Mutational analysis of a nanobody designed against sporulation protein YqfC

The target is sporulation protein YqfC from Bacillota.

Target sequence: MAAPKRRSWRRRLSDLLGLPKEVTLDLPRMSITGHDHLTVENHKGILEYGPERIRIGLAGGEMIIDGVDLHLAALCREEAVIHGPIRSIRFLMTA

Starting nanobody, numbered sequentially along the chain: EVQLQASGGGLVQAGGSLRLSCAASRSIASVILLGWYRQAPGKQRELVASINIGGITYYPDSVKGRFAISRDNAENTVYLQMNSLKPEDTAVYYCNTLGRSLKQFWGQGTQVTVSS

Modelled complex:
């Protein structure tokens, strides 16, 4: 039986295949190295871009990166790579 | 290399409306992010509206519900509709683009003055 929005189905499928939770591909994933390299996967695009602040849309909210000399090193549909000293990261989730 | 020309500023009484236009010299259809910023004397430049290539908009709380950004790809123009204007909205307004090269381009500013 498929669950509404298929969330339990997605977990079961990933378990069956022995893979990470990639059936949750609409969920954002973040990886931080030190305080100057941030990767955001499955984002909903850039909402604000400047050297002291980058705002990224996410499923269910926004991610706000504050820092110094911030810039996008790479951007595609699936991935955003942010460089520069990061001072804070906040999530504003609405759901 | 994108040239941006902002216009539509002026003097308006509090509670009034203005519509700013920003004409681009090249297609904006593939631009990642289009934005309107403002800078009042003695203050830092701040974002007041953005729209990304996916059509998602963002507004800070100070203008949410009063300002609306839109784009016309056929005319290569970005608009900012400003309603219910307040004296604190007085500033020079700038448009900008973030292109696929991940470089920003800025337009010249247009002055908006809101009198009480």
């Amino acid at each position: 039986m498929a669950a509404p929005k298929r969330r339990s189905w997605r977990r079961r499928l990933s378990d069956l295949l022995g893979l990470p939770k990639e059936v949750t591909l609409d969920l954002p994933r973040m990886s931080i190295t030190g305080h100057d390299h941030l990767t955001v996967e499955n984002h909903k695009g850039i909402l604000e871009y400047g050297p002291e602040r980058i705002r990224i849309g996410l499923a269910g909210g926004e991610m706000i990166i504050d820092g110094v000399d911030l810039h996008l090193a790479a951007l595609c549909r699936e991935e955003a790579v942010i460089h520069g000293p990061i001072r804070s990261i906040r999530f504003l989730m609405t759901a | 290399e994108v040239q941006l020309q902002a216009s539509g500023g002026g003097l308006v009484q509090a509670g009034g409306s203005l519509r700013l236009s920003c004409a681009a010299s090249r297609s904006i259809a593939s631009v990642i992010l289009l934005g309107w910023y403002r800078q009042a004397p003695g203050k830092q430049r701040e974002l007041v509206a953005s729209i990304n290539i996916g059509g998602i908009t963002y507004y800070p709380d100070s203008v949410k519900g009063r300002f609306a950004i839109s784009r016309d790809n056929a005319e290569n123009t970005v608009y900012l509709q400003m309603n219910s204007l307040k004296p604190e909205d007085t500033a020079v307004y700038y448009c900008n683009t973030l292109g696929r090269s991940l470089k920003q381009f800025w337009g010249q500013g247009t002055q908006v003055t809101v009198s009480s």

All structures and binding outcomes here are computed, and none has been tested by experiment.

Step 1. With L33F in CDR1 and Y58F in CDR2, the binder is predicted to underperform the parent sequence. L33 lies against target I46, L47 and E48, whereas F33 loses L47. F58 gains contact with target L47 but lacks the hydroxyl with which Y58 hydrogen-bonds to target R55. Either loss could matter, and neither mutation is kept.

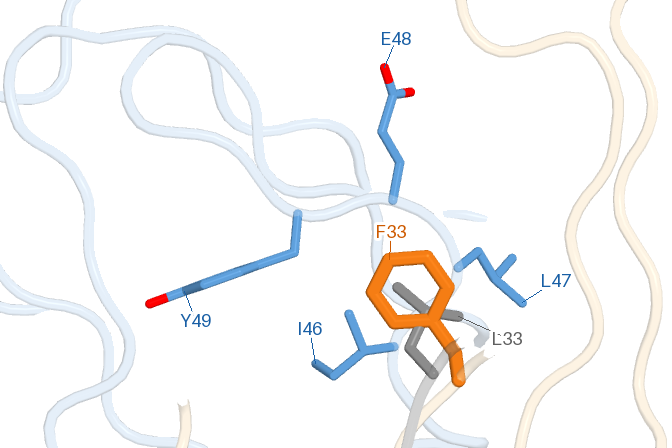
L33F beside target I46, L47, E48 and Y49, with the old side chain gray, the new one orange and the target blue. Only one of the repeated predictions is pictured each time, with dashes for its possible hydrogen bonds; the discussion ignores those that don't recur across predictions.

Step 2. The G54F and I56F form, altered in CDR2, is predicted to grip the target more tightly. Glycine makes no lasting contact, whereas F54 rests on target loop residues K44 and G45. F56 keeps K44 but gives up target L47, which binder Y58 now reaches while leaving target E62. The rings plausibly cover the hydrocarbon stem of the lysine, though their contributions are not separated. This variant becomes the parent sequence.

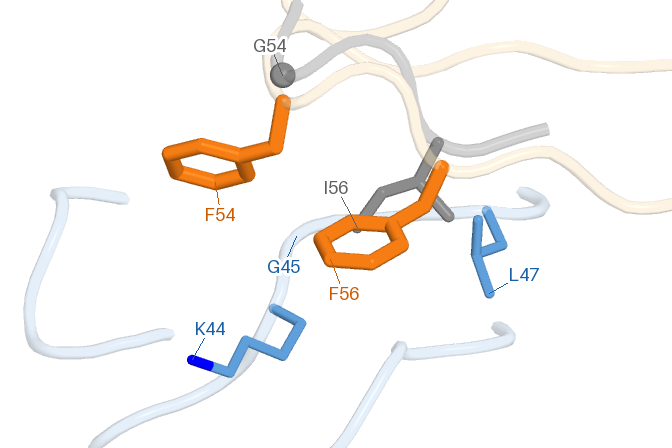
G54F and I56F with target K44, G45 and L47.

Step 3. When introduced into CDR2, N52T and F56V severely impair predicted binding, and no reliable complex emerges. In the parent sequence, N52 hydrogen-bonds to the backbone of target K44 and I46, while F56 covers K44. The shorter, branched replacements may fall short of these partners. Both are discarded.

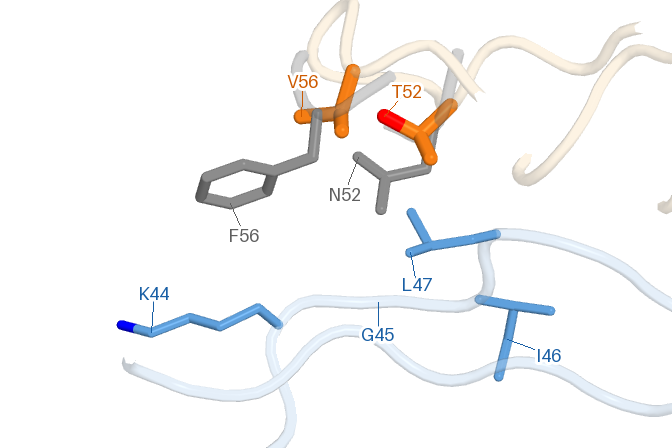
N52T and F56V with target K44, G45, I46 and L47.

Step 4. With L33G and Y58H in place, the binder falls far below the parent sequence in the prediction and is dropped. Glycine forfeits the packing on target I46 to E48. Binder N52 also loses its bond to target I46, and L102 in CDR3 leaves target A74. Because H58 hydrogen-bonds to target R55 and E62, the space vacated at position 33 is the likelier cause.

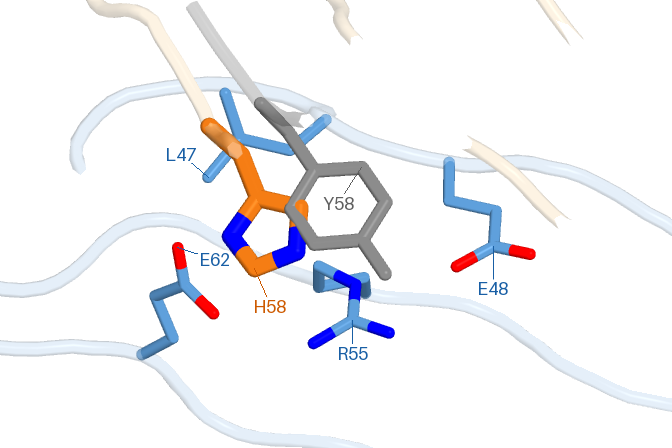
Y58H with target L47, E48, R55 and E62.

Step 5. The N52S and L102V form is expected to grip far less tightly and is set aside. Serine lacks the amide that bonds to the target backbone, and valine has less reach than the leucine lying across target L72, A74 and L75. With no dependable model of the complex, both explanations remain conjecture.

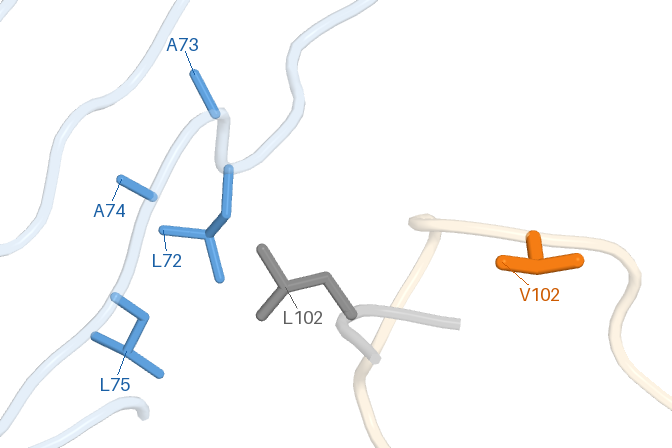
L102V, laid onto the parent pose, with target L72, A73, A74 and L75.

Step 6. Together, N52S and F56M impair predicted binding and are not retained. S52 touches target G45 without the backbone hydrogen bonds of asparagine, and M56 moves from target K44 to L47 and G57. Serine still permits a defined complex here, suggesting that L102V contributes to the larger decline in step 5.

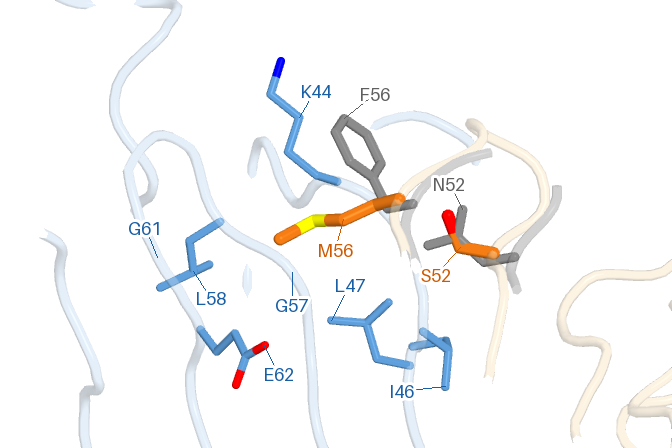
N52S and F56M with target K44, I46, L47, G57, L58, G61 and E62.

Step 7. Carrying L33A and Y58W, the binder is predicted to underperform badly, with no trustworthy placement on the target. Alanine is probably too small to replace leucine against target I46 to E48, while tryptophan adds bulk beside target R55. This step cannot separate the two, and the parent sequence stands.

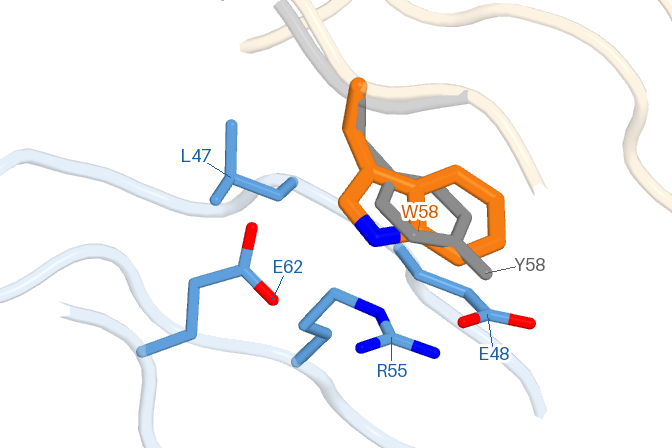
Y58W, laid onto the parent pose, with target L47, E48, R55 and E62.

Step 8. The form with Y58L and the CDR3 mutation L98I has a much weaker predicted grip and is abandoned. L58 still meets target L47 and R55 but cannot hydrogen-bond to the arginine. I98 stays on target Y49, yet nearby binder Q104 loses its bond to the Y49 backbone. Both the lost polar ring and the altered branching may contribute.

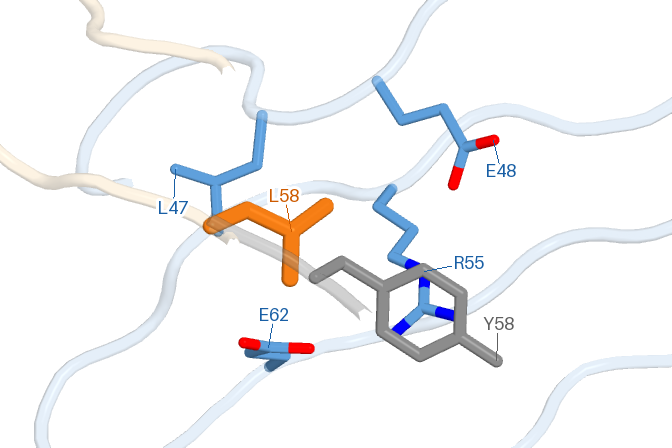
Y58L with target L47, E48, R55 and E62.

Step 9. Introducing T57I and Y58H into CDR2 has essentially no effect on predicted binding, so the parent sequence remains. Position 57 only grazes target L47 with either side chain. H58 loses L47 but preserves both the packing and the hydrogen bond with target R55. Histidine thus seems an adequate substitute, which points further to L33G in step 4.

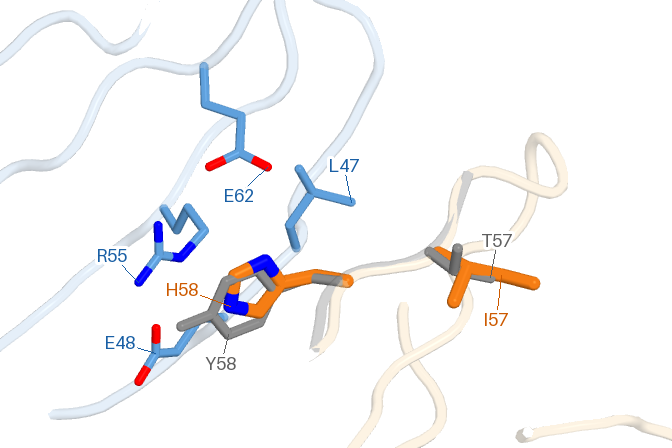
T57I and Y58H with target L47, E48, R55 and E62.

Step 10. With I32L in CDR1 and L98I, the binder is computed to underperform the parent sequence, which is kept. The new residues retain their respective target partners, L75 and Y49. However, binder L102 loses target A74 and L75, and Q104 no longer lies against Y49. Moving a methyl branch apparently suffices to unsettle neighbouring side chains.

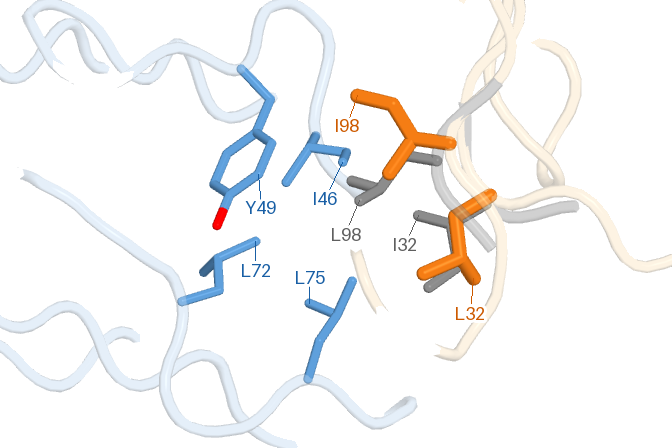
I32L and L98I with target I46, Y49, L72 and L75.

Step 11. The F54S and Y58W form is predicted to grip about as tightly as the parent sequence and does not replace it. Serine surrenders the contact with target K44 and G45. W58 keeps the packing on target L47 and R55 and hydrogen-bonds to E62 instead of R55. Either both mutations are mild or they offset each other. Tolerance of tryptophan here implicates L33A in step 7.

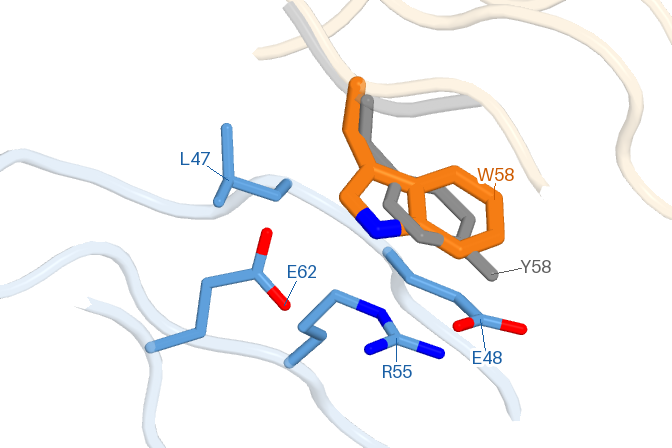
Y58W with target L47, E48, R55 and E62.

Step 12. In combination, L33M and L98V impair modelled binding and are rejected. M33 still touches target I46 to E48, V98 still touches Y49, and binder N52 adds contact with target G45. The contacts do not explain the decline, though flexible methionine or shorter valine may fit less snugly.

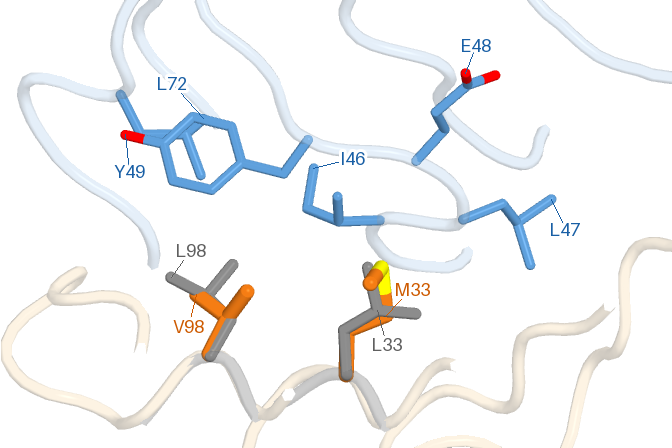
L33M and L98V with target I46, L47, E48, Y49 and L72.

Step 13. With L33N and T57G in place, the binder is expected to lag far behind the parent sequence, and neither is adopted. N33 hydrogen-bonds to the backbone of target I46 but loses the packing of leucine. G57 gives up a marginal contact with target L47, and binder Y58 regains target E62. A polar bond seems poor compensation for nonpolar packing, although glycine may also loosen CDR2.

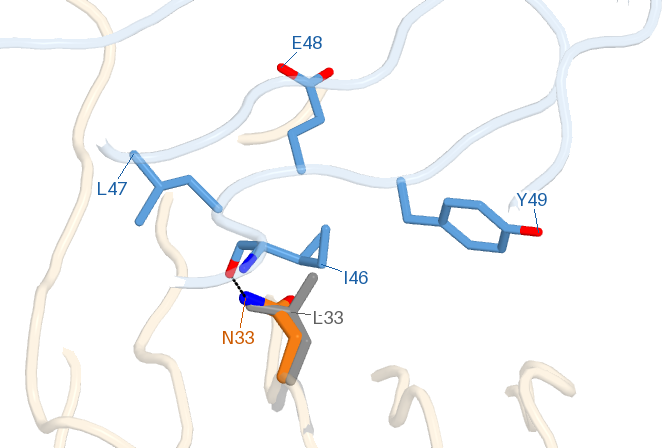
L33N with target I46, L47, E48 and Y49.

Step 14. The N52D and L102I form grips far less tightly in the prediction, which yields no credible complex. Aspartate resembles asparagine in shape but cannot donate hydrogen bonds to backbone carbonyls, a possible problem at target K44 and I46. Isoleucine may also fit poorly on target L72, A74 and L75. Neither is carried forward.

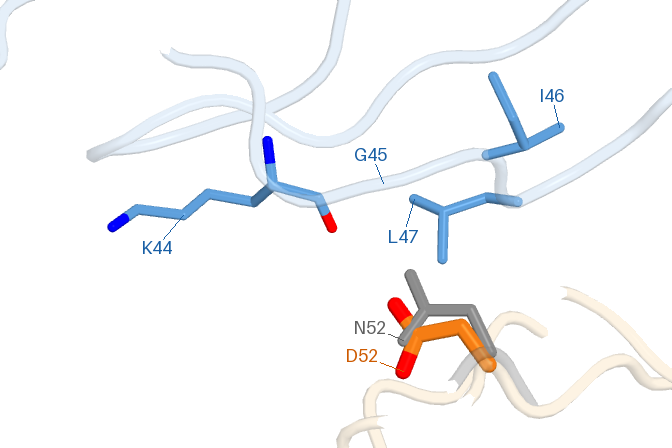
N52D, laid onto the parent pose, with target K44, G45, I46 and L47.

Step 15. Pairing N52W with L102I also severely impairs predicted binding and leaves the binding mode unresolved. Tryptophan is probably too bulky for the place asparagine occupies against the target backbone. Since this step and the previous one share L102I, neither isolates position 52. The parent sequence is unchanged.

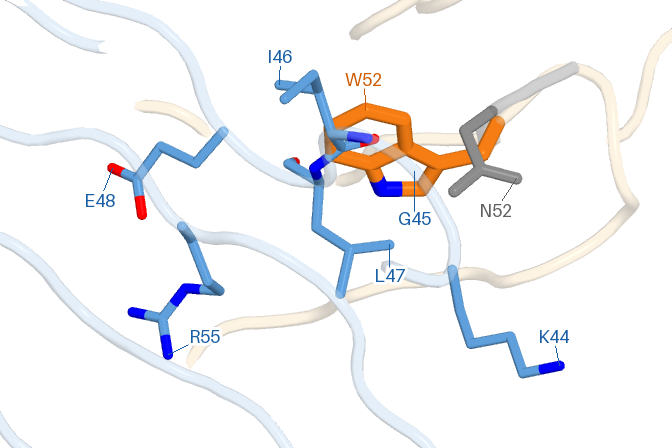
N52W, laid onto the parent pose, with target K44, G45, I46, L47, E48 and R55.

Step 16. With S30D in CDR1 and I53S in CDR2, the binder is predicted to outbind the parent sequence and takes its place. Neither position touches the target consistently, before or after, and binder Q104 even loses its hydrogen bond to target Y49. The contacts leave the gain unexplained; an indirect effect on loop conformation is possible.

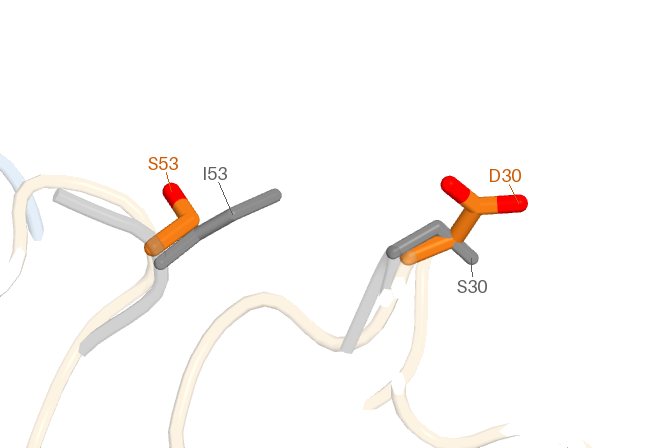
S30D and I53S, with no target residue near enough to be drawn.

Step 17. The I32A and Y58K form has a far weaker predicted grip than the new parent sequence and is discarded. Alanine only brushes target I46 and L75, against which isoleucine packs. K58 forms a salt bridge with target E62 but brings positive charge near R55 and loses the hydrogen bond to it. Lost packing and repulsion may both outweigh the bridge.

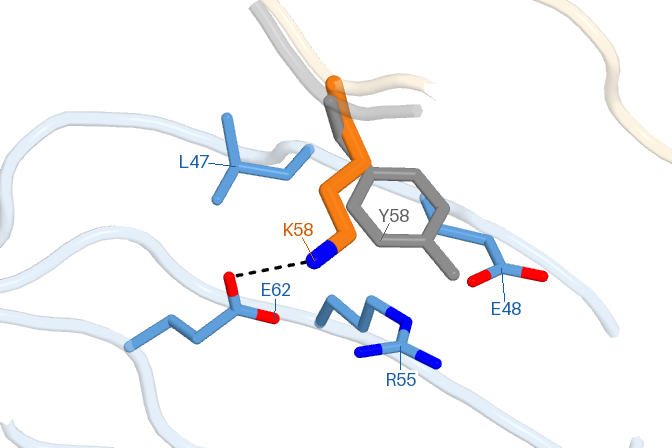
Y58K with target L47, E48, R55 and E62.

Step 18. When introduced into CDR2, S50H and Y58E greatly impair predicted binding and are not kept. Histidine loses the hydrogen bond of serine to the backbone of target L47. E58 pairs with target R55 but approaches the like charge of E62. The binder shifts, bringing F54 onto target H43 and R77 while I32 leaves target L75, L33 leaves target I46, and framework L47 leaves target E48. Crowding by histidine could contribute to this displacement.

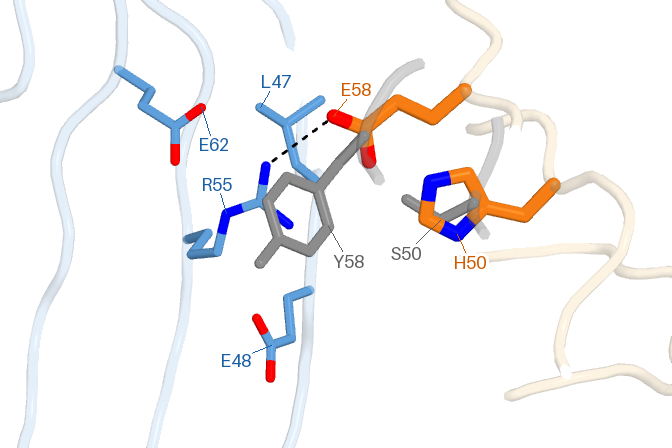
S50H and Y58E with target L47, E48, R55 and E62.

The best design is that of step 16, which carries S30D, I53S, G54F and I56F. Its interface is modelled with confidence, and its predicted binding far exceeds that of the starting nanobody.

Final sequence: EVQLQASGGGLVQAGGSLRLSCAASRSIADVILLGWYRQAPGKQRELVASINSFGFTYYPDSVKGRFAISRDNAENTVYLQMNSLKPEDTAVYYCNTLGRSLKQFWGQGTQVTVSS

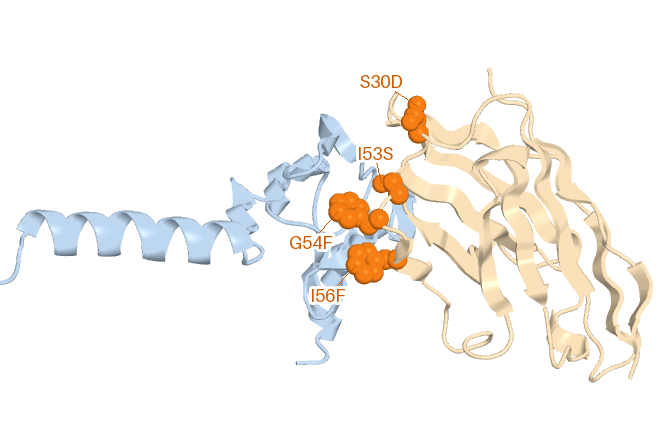
The final complex, with the target pale blue, the binder pale orange and side chains that differ from the start as orange spheres.

The predictions favor a binder that combines backbone hydrogen bonds with close nonpolar packing along target K44 to Y49, although paired mutations make every single-position preference an inference. Small polar side chains, S50 and N52, serve the target backbone. Leucine is preferred at binder position 33, against target I46 to E48, and the binder's framework L47 also supports E48. Aromatic rings at 54 and 56 suit the target's K44 loop, though the one at 54 may be dispensable. Binder I32, L98 and L102 cover target I46, Y49, L72, A74 and L75, with Q104 also resting on Y49. Position 58 is best served by a ring that can hydrogen-bond, namely tyrosine, histidine or tryptophan. Away from the contacts, the polar pair D30 and S53 is favored.

The predictions disfavor shrinking position 32 or 33, placing a polar residue at 33, enlarging S50, replacing N52, and exchanging the leucines at 98 and 102 for isoleucine or valine. They also argue against either charge at position 58, where target R55 and E62 lie so close that attracting one risks repelling the other.